User: The target is an IS5 family transposase from Bacteroidales.

Target sequence: MYLTDLTDAQKEYIKGTILMDNWRSKYDFFLILDAIIFIDVSGVQWRNLPHEYPKWQTVYYYFRRWGAMDAFSELEDVLIQKVRLKKGESPTPTIGAIDSQSSRSALPRSEKGIDGNKKVKGVKRNIITDKDGDILEGSTTPANMHDSKTAYALVALLVATFPWIKRIYADRGYRGNFIETAKHDFGIDIEITHSNYSGKFVPAKKRWVVERTFAWLDNFRRLCRNYEETTASANEMLMVAAVVLTLRKLTSVNNNF

Starting minibinder sequence: MSLRRLRRERRRLLRRLVARYLRALDSEDDDELQRQPKEIARKARDLRREIDREEREDRRRRR

Predicted complex (target, then binder):
Amino acid sequence: MYLTDLTDAQKEYIKGTILMDNWRSKYDFFLILDAIIFIDVSGVQWRNLPHEYPKWQTVYYYFRRWGAMDAFSELEDVLIQKVRLKKGESPTPTIGAIDSQSSRSALPRSEKGIDGNKKVKGVKRNIITDKDGDILEGSTTPANMHDSKTAYALVALLVATFPWIKRIYADRGYRGNFIETAKHDFGIDIEITHSNYSGKFVPAKKRWVVERTFAWLDNFRRLCRNYEETTASANEMLMVAAVVLTLRKLTSVNNNF
Amino acid sequence: MSLRRLRRERRRLLRRLVARYLRALDSEDDDELQRQPKEIARKARDLRREIDREEREDRRRRR
């Protein structure tokens, strides 16, 4: 039993989901999931997966298959509603916060770009969270993409899953056409923080939750740098971490998110 | 096919369209950059309307 393995309480939150109900394999579902989580948290190479887990080729096959099915994002969506209810909140968030983080890519032959401003050669992780830092949507792109250009696509995905969002807080890097198109196409008010157009200051606390969420993602050694060859696989690692963070909130006594 | 499964398949389609759009941004393909945002917006709004309908139906059934 590894410290990263899901607890019985955490497993109970996953039972009854479509991913679990549709499981048709000789392999134990939670043993495969625990192995994927072990890779994401420890950062070890797939080939060095501990032998207590199924063969790494089997685990990698399910990582890719579940990623292609959007399974981690679907699981996260269900778990978010549960964690919000546990906190005494509506399961349907109305406020979001958007930001990105550049992460250096380790592999010479991988999908990546250069973030010239931060001098990072790698990928950019784009997330939208609720007011508590729960990850509602995530997208991973080469690092050369501007935040405002990818934000439209991310908001479109958000609206398809969480249509109740009315307002999203963002930093100055999101200024421009994105604000108008988000309002026109989705009815969402993008509110710029720190330095605004009128000189008014939007409270930093609402932006801070995204910064804190990225700090927690850095505790996943597979996310400290980008070790994935494709941006699709990089995004699956991000979404696995999102699921783990939400499960930890669901089972924590001192959960203040 | 159930409504839940149909909605899941439409969401996956939307994710594929978004991925294509992001690749077009990286390659600066002007034709795709003009075409893709309208289709993305339309599909996202269609999914939003479906969720709203399902919520209204669920409320009626709880009487």

All structures and binding effects here are computed predictions, not experimental measurements.

What happens with lysine in place of the binder's Ile51?

Reply: Predicted binding stays about the same, so the starting design remains the parent, the design each new mutation is made on. Ile51, in the second helix, rests against the target's Thr161, Pro163 and Trp164. Lysine keeps only the Pro163 contact, and the binder's Glu55 loses its hydrogen bond to Trp164, without evident cost.

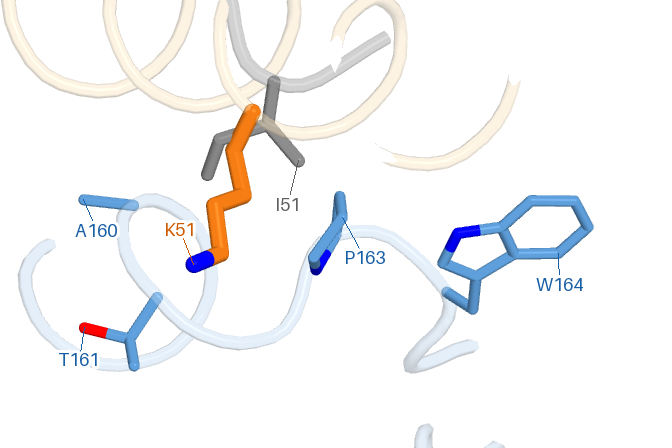
Lysine (orange) in place of Ile51 (gray), with the target's Ala160, Thr161, Pro163 and Trp164 in blue. Throughout, dashed lines are the polar contacts of just the one model drawn; the text goes by what most predictions agree on, which may be fewer bonds.

User: And lysine in place of Arg4?

Reply: The modelled interaction is essentially unchanged, and the mutation is not kept. Neither side chain makes a lasting contact with the target from this spot early in the first helix, and both are positive, which probably explains the indifference.

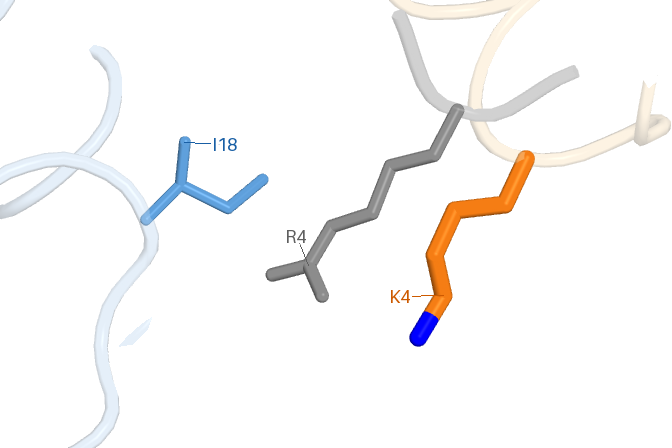
Lysine in place of Arg4, shown with the target's Ile18.

User: What about lysine in place of Arg45?

Reply: Computed binding holds level, so the parent stays. From the second helix, Arg45 donates a hydrogen bond to the backbone of the target's Asp185. Lysine does likewise and also leans on that residue, so it seems an adequate substitute, although the binder's Asp26 loses its hydrogen bond to the target's Asn144.

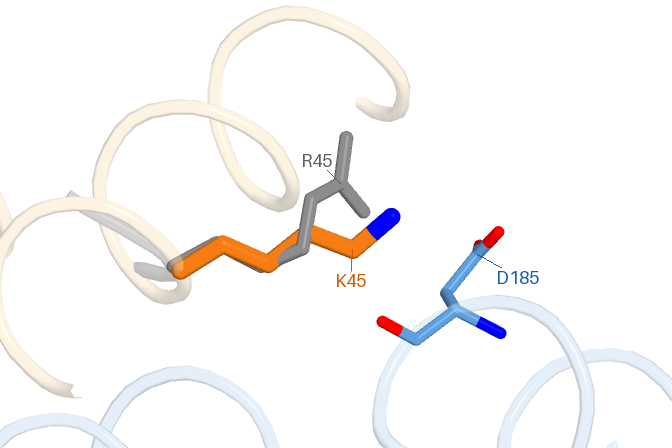
Lysine in place of Arg45, beside the target's Asp185.

User: How does lysine in place of Ala44 fare?

Reply: Predicted binding is weaker, and alanine stays. Its methyl group, on the second helix, sits against the target's Ala156. The candidate cannot be placed reliably on the target, so its contacts are unknown, but a long, charged side chain plausibly fits poorly in such a close, nonpolar space.

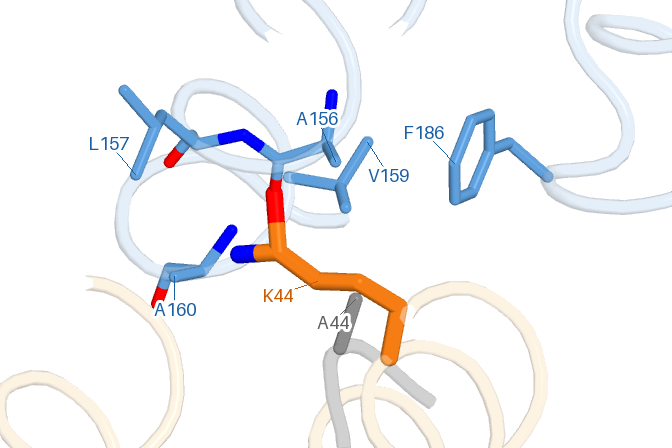
Lysine in place of Ala44, with the target's Ala156, Leu157, Val159, Ala160 and Phe186.

User: What does leucine in place of Arg8 do?

Reply: It makes little difference to computed binding and is not carried forward. Arg8, in the first helix, lies against the target's Ile18 and Glu74 and forms a salt bridge with the latter. Leucine touches both without the charge, suggesting that this salt bridge is dispensable.

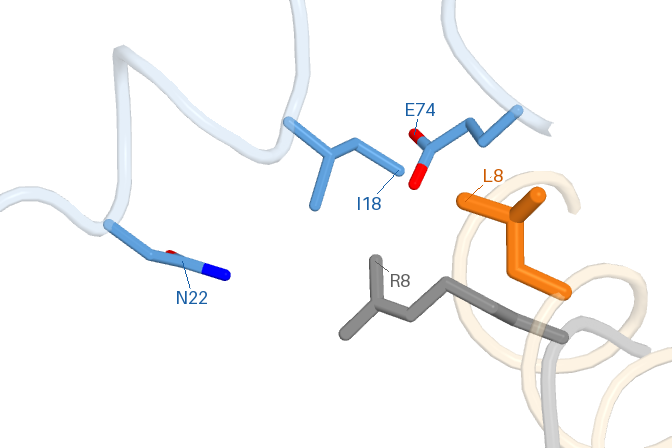
Leucine in place of Arg8, with the target's Ile18, Asn22 and Glu74.

User: And alanine in place of Arg11?

Reply: The modelled interaction is about as strong as before, so the parent stands. This first-helix arginine forms salt bridges with the target's Asp77 and Glu137 and a hydrogen bond to Thr161, whereas alanine touches only Ala160. The binder's Arg8 and Arg12 also lose contacts, but its Leu14, Val18 and Tyr21 gain packing, which may compensate.

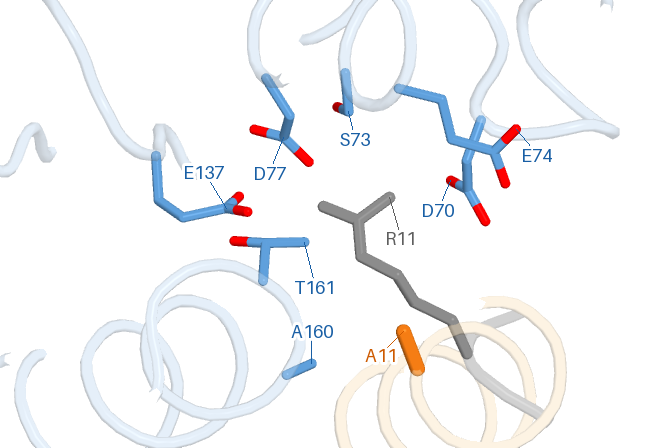
Alanine in place of Arg11, with target residues including Asp77, Glu137, Ala160 and Thr161.

User: What about glutamate in place of Asp26?

Reply: Predicted binding hardly moves, and aspartate stays. Asp26, in the binder's loop, hydrogen-bonds to the target's Asn144, while the longer glutamate lies against Pro142 and Met145. The binder's Ala44 also shifts from the target's Ala156 to Phe186. These exchanges appear roughly even.

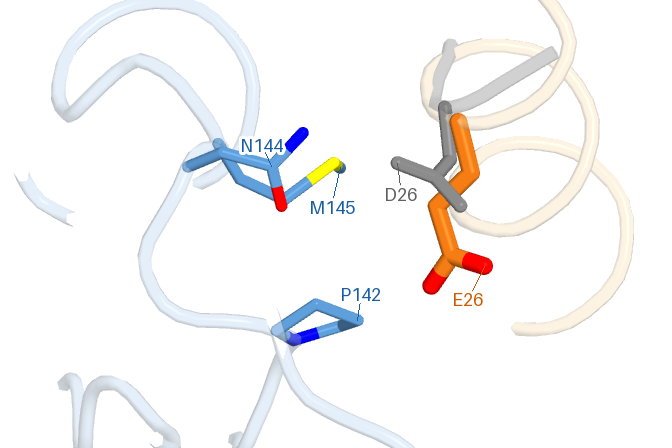
Glutamate in place of Asp26, with the target's Pro142, Asn144 and Met145.

User: And asparagine in place of Asp26?

Reply: Computed binding is again about the same, leaving the parent as it is. The neutral amide only grazes the target's Pro142, Asn144 and Met145, so aspartate's charge and its hydrogen bond to Asn144 probably contribute little.

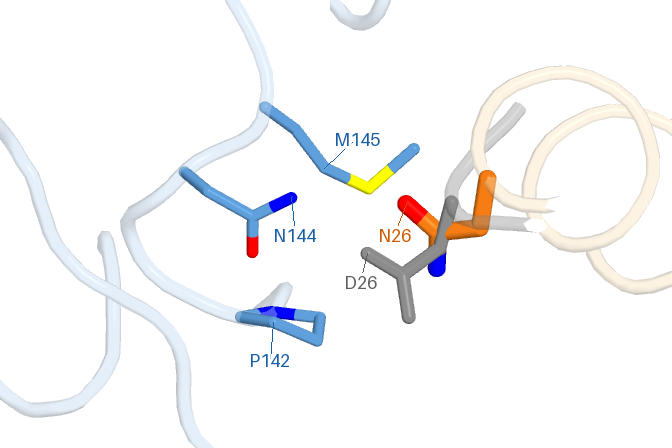
Asparagine in place of Asp26, with the target's Pro142, Asn144 and Met145.

User: What happens with phenylalanine in place of Glu55?

Reply: Predicted binding is stronger, and this candidate becomes the parent. Glu55, late in the second helix, both touches and hydrogen-bonds to the target's Trp164. Phenylalanine keeps the packing while the binder's Asp52 takes over the hydrogen bond, though its Val18 loses contact with the target's Ala153. An aromatic ring likely suits the nonpolar surface around Trp164 better than a carboxylate does.

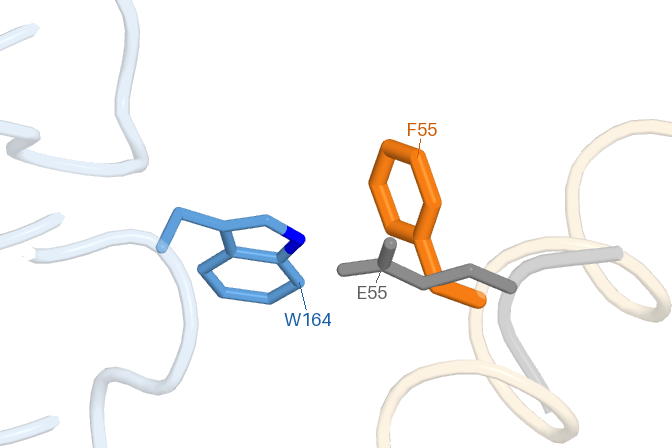
Phenylalanine in place of Glu55, beside the target's Trp164.

User: On this parent, what does glutamate in place of Asp26 do?

Reply: The modelled interaction shows no real change, and the mutation is left behind. Asp26 now only brushes the target's Pro142, Asn144 and Met145. Glutamate settles against Pro142, and the binder's Arg15 gains a salt bridge to the target's Asp70, without apparent benefit.

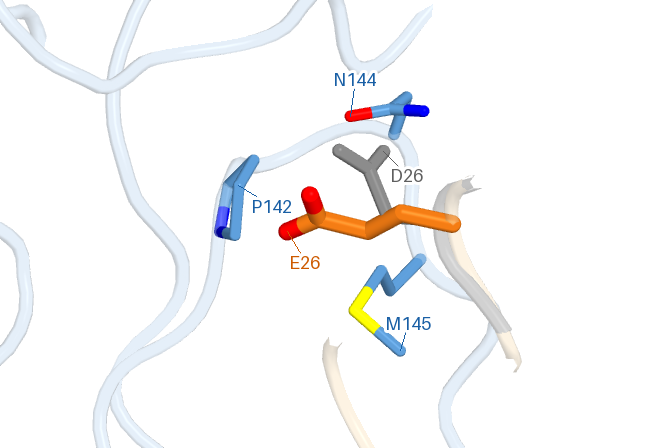
Glutamate in place of Asp26, shown with the target's Pro142, Asn144 and Met145.

User: How about glutamate in place of Ile40?

Reply: Computed binding goes down sharply, so isoleucine stays. Ile40, in the second helix, makes only glancing contact with the target's Ala156, and the candidate has no dependable bound arrangement. So slight a contact does not explain the loss. Burying a charge near the interface, or disturbing the binder's own helix packing, might.

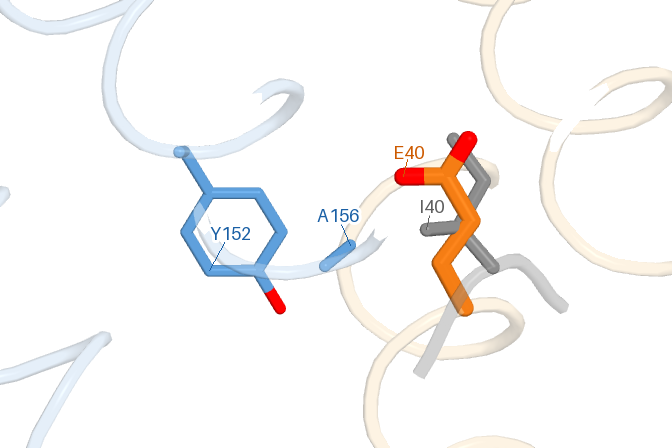
Glutamate in place of Ile40, with the target's Tyr152 and Ala156.

User: And methionine in place of Arg11?

Reply: The modelled interaction gets stronger, and Met11 joins Phe55 in the parent. By this stage Arg11 merely skims the target's Glu74, Ala160 and Thr161, whereas methionine nestles against Leu157 and Ala160. The binder's Phe55 moves from the target's Trp164 to Pro91 and Pro163, and the binder's Arg48 and Ile51 lose some packing. Since alanine brought no gain on the earlier parent, the benefit probably needs nonpolar reach as well as removal of the charge.

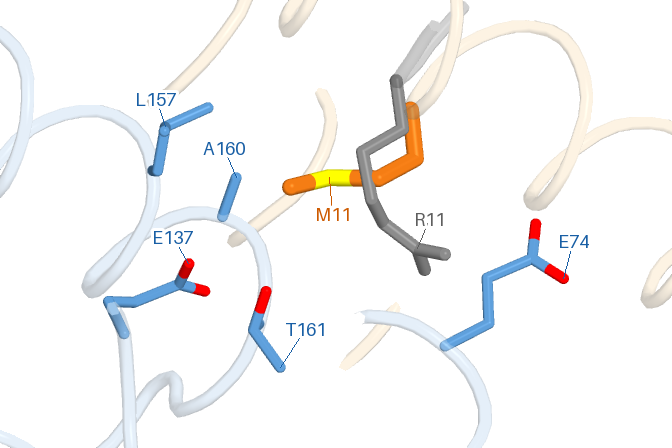
Methionine in place of Arg11, with the target's Glu74, Glu137, Leu157, Ala160 and Thr161.

User: What about lysine in place of Leu14?

Reply: Predicted binding is much weaker, and the candidate is dropped. Leu14, in the first helix, makes a hydrophobic contact with the target's Leu157. No trustworthy complex emerges with lysine, perhaps because its charged tip would have to shed water to enter this patch.

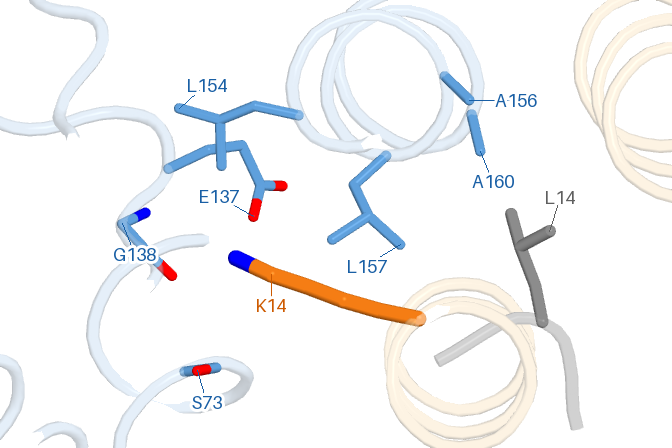
Lysine in place of Leu14, overlaid on the parent's pose, with target residues including Glu137, Leu154 and Leu157.

User: How does isoleucine in place of Ala44 fare?

Reply: Computed binding goes down a long way, so Ala44 is retained. Despite its size, isoleucine scarcely meets the target's Ala156, where alanine sat snugly. The binder's Pro37 loses its packing and backbone hydrogen bond with the target's Tyr152, and the binder's Ala41 parts from the target's Asp185. Taken with the lysine result, this suggests that bulk here pushes the surfaces apart, charged or not.

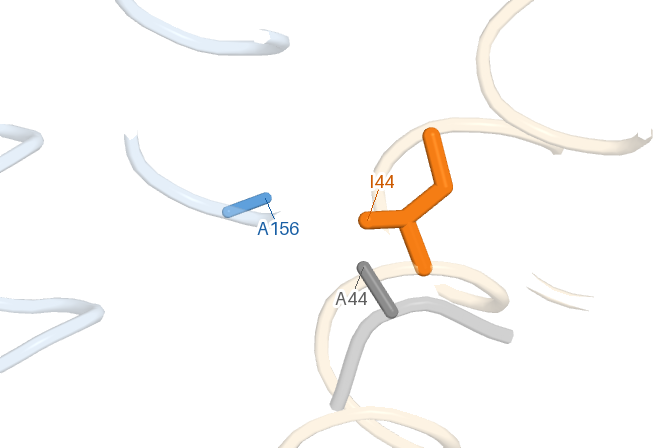
Isoleucine in place of Ala44, with the parent overlaid on the new pose beside the target's Ala156.

User: And leucine in place of Ala41?

Reply: The modelled interaction gets weaker, and the parent is unchanged. Both side chains reach the target's Asp185 and Phe186 from the second helix. With leucine, however, the binder's Pro37 loses its backbone hydrogen bond to the target's Tyr152, and the binder's Phe55 slides from the target's Pro91 and Pro163 to Thr92 and Trp164. The extra volume may reseat the helix less favorably.

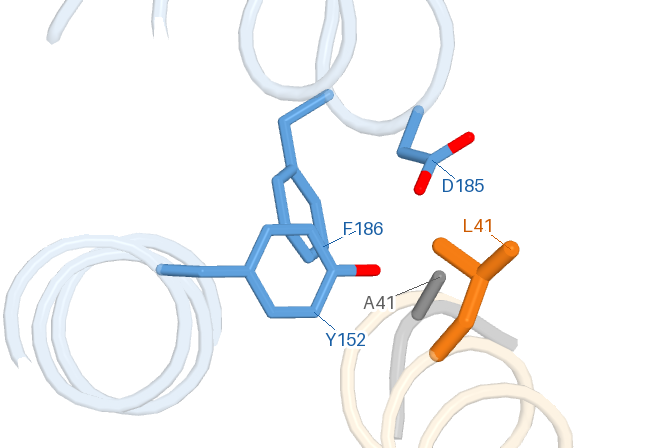
Leucine in place of Ala41, with the target's Tyr152, Asp185 and Phe186.

User: What does glutamine in place of Arg15 do?

Reply: Predicted binding is far weaker, so arginine stays. From the first helix, Arg15 forms salt bridges with the target's Asp77 and Glu137 and lies along Asp70 and Leu157. The candidate's placement is too uncertain to read contacts from, but shorter, neutral glutamine cannot form salt bridges, which likely accounts for the loss.

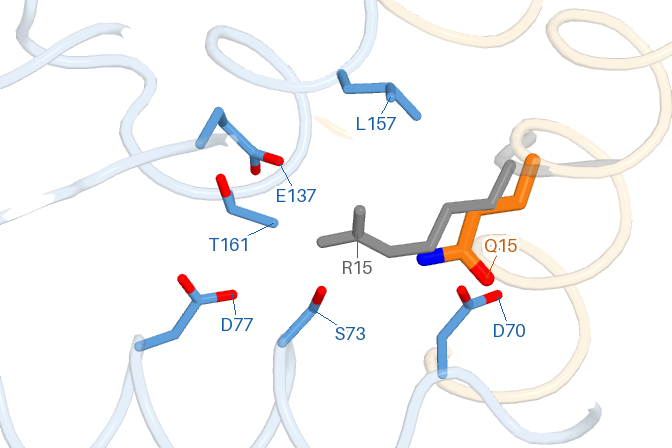
Glutamine in place of Arg15, with target residues including Asp70, Asp77, Glu137 and Leu157.

User: What happens with lysine in place of Leu25?

Reply: Computed binding goes up, making this candidate the parent. Leu25, in the loop, rests on the target's Met145 and Lys149, while lysine has no persistent partner. The binder's Tyr21 and Leu22 now press against that same Lys149, with Tyr21 adding a backbone hydrogen bond, and the binder's Ile51 leaves the target's Thr161. The gain seems indirect: a side chain comfortable in water may let the end of the first helix settle better.

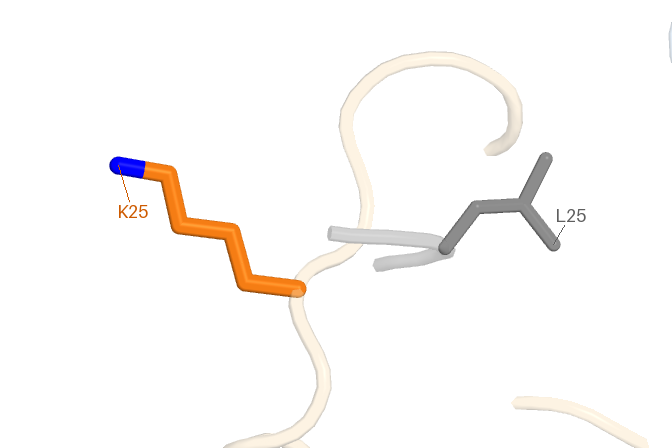
Lysine in place of Leu25, with the parent overlaid on the new pose and no target residue near enough to draw.

User: And phenylalanine in place of Leu22?

Reply: Predicted binding is about the same, and the mutation is not kept. Leu22, near the end of the first helix, touches the target's Lys149 and Ala153. Phenylalanine keeps Ala153 and trades Lys149 for Ser139, Thr141, Met145 and Thr150. The broader contact may fail to help because much of that surface is polar.

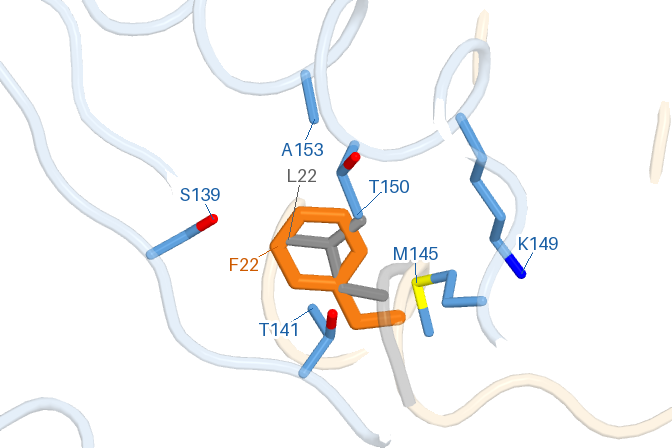
Phenylalanine in place of Leu22, with the target's Ser139, Thr141, Met145, Lys149, Thr150 and Ala153.

User: Which design comes out best overall?

Reply: The one with methionine in place of Arg11, lysine in place of Leu25 and phenylalanine in place of Glu55. Its predicted binding is far stronger than the starting design's, and its interface is modelled with confidence.

Final sequence: MSLRRLRRERMRLLRRLVARYLRAKDSEDDDELQRQPKEIARKARDLRREIDREFREDRRRRR

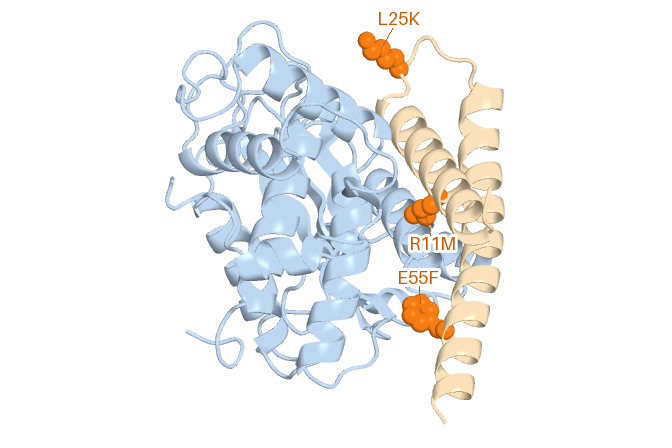
The whole final complex, with the target pale blue, the binder pale orange and the side chains that differ from the start as orange spheres.

User: What does this target want from a binder?

Reply: The predictions favor two helices covering the nonpolar strip formed by the target's Ala153, Ala156, Leu157 and Ala160. On the binder's first helix, that means hydrophobic side chains such as Met11 and Leu14, next to a long, positive Arg15 that reaches the target's Asp77 and Glu137.

On the second helix, they favor small residues at 41 and 44, apparently for a close fit that preserves the backbone hydrogen bond from the binder's Pro37 to the target's Tyr152. They also favor nonpolar Ile40 and an aromatic ring at 55, which ends up against the target's Gln81, Pro91 and Pro163. In the binder's loop, lysine is preferred to leucine at 25.

Binder positions 4, 8, 22, 26, 45 and 51 tolerate the mutations tried without benefiting. What the predictions advise against is charge at 14 or 40, bulk at 41 or 44, and giving up the arginine at 15.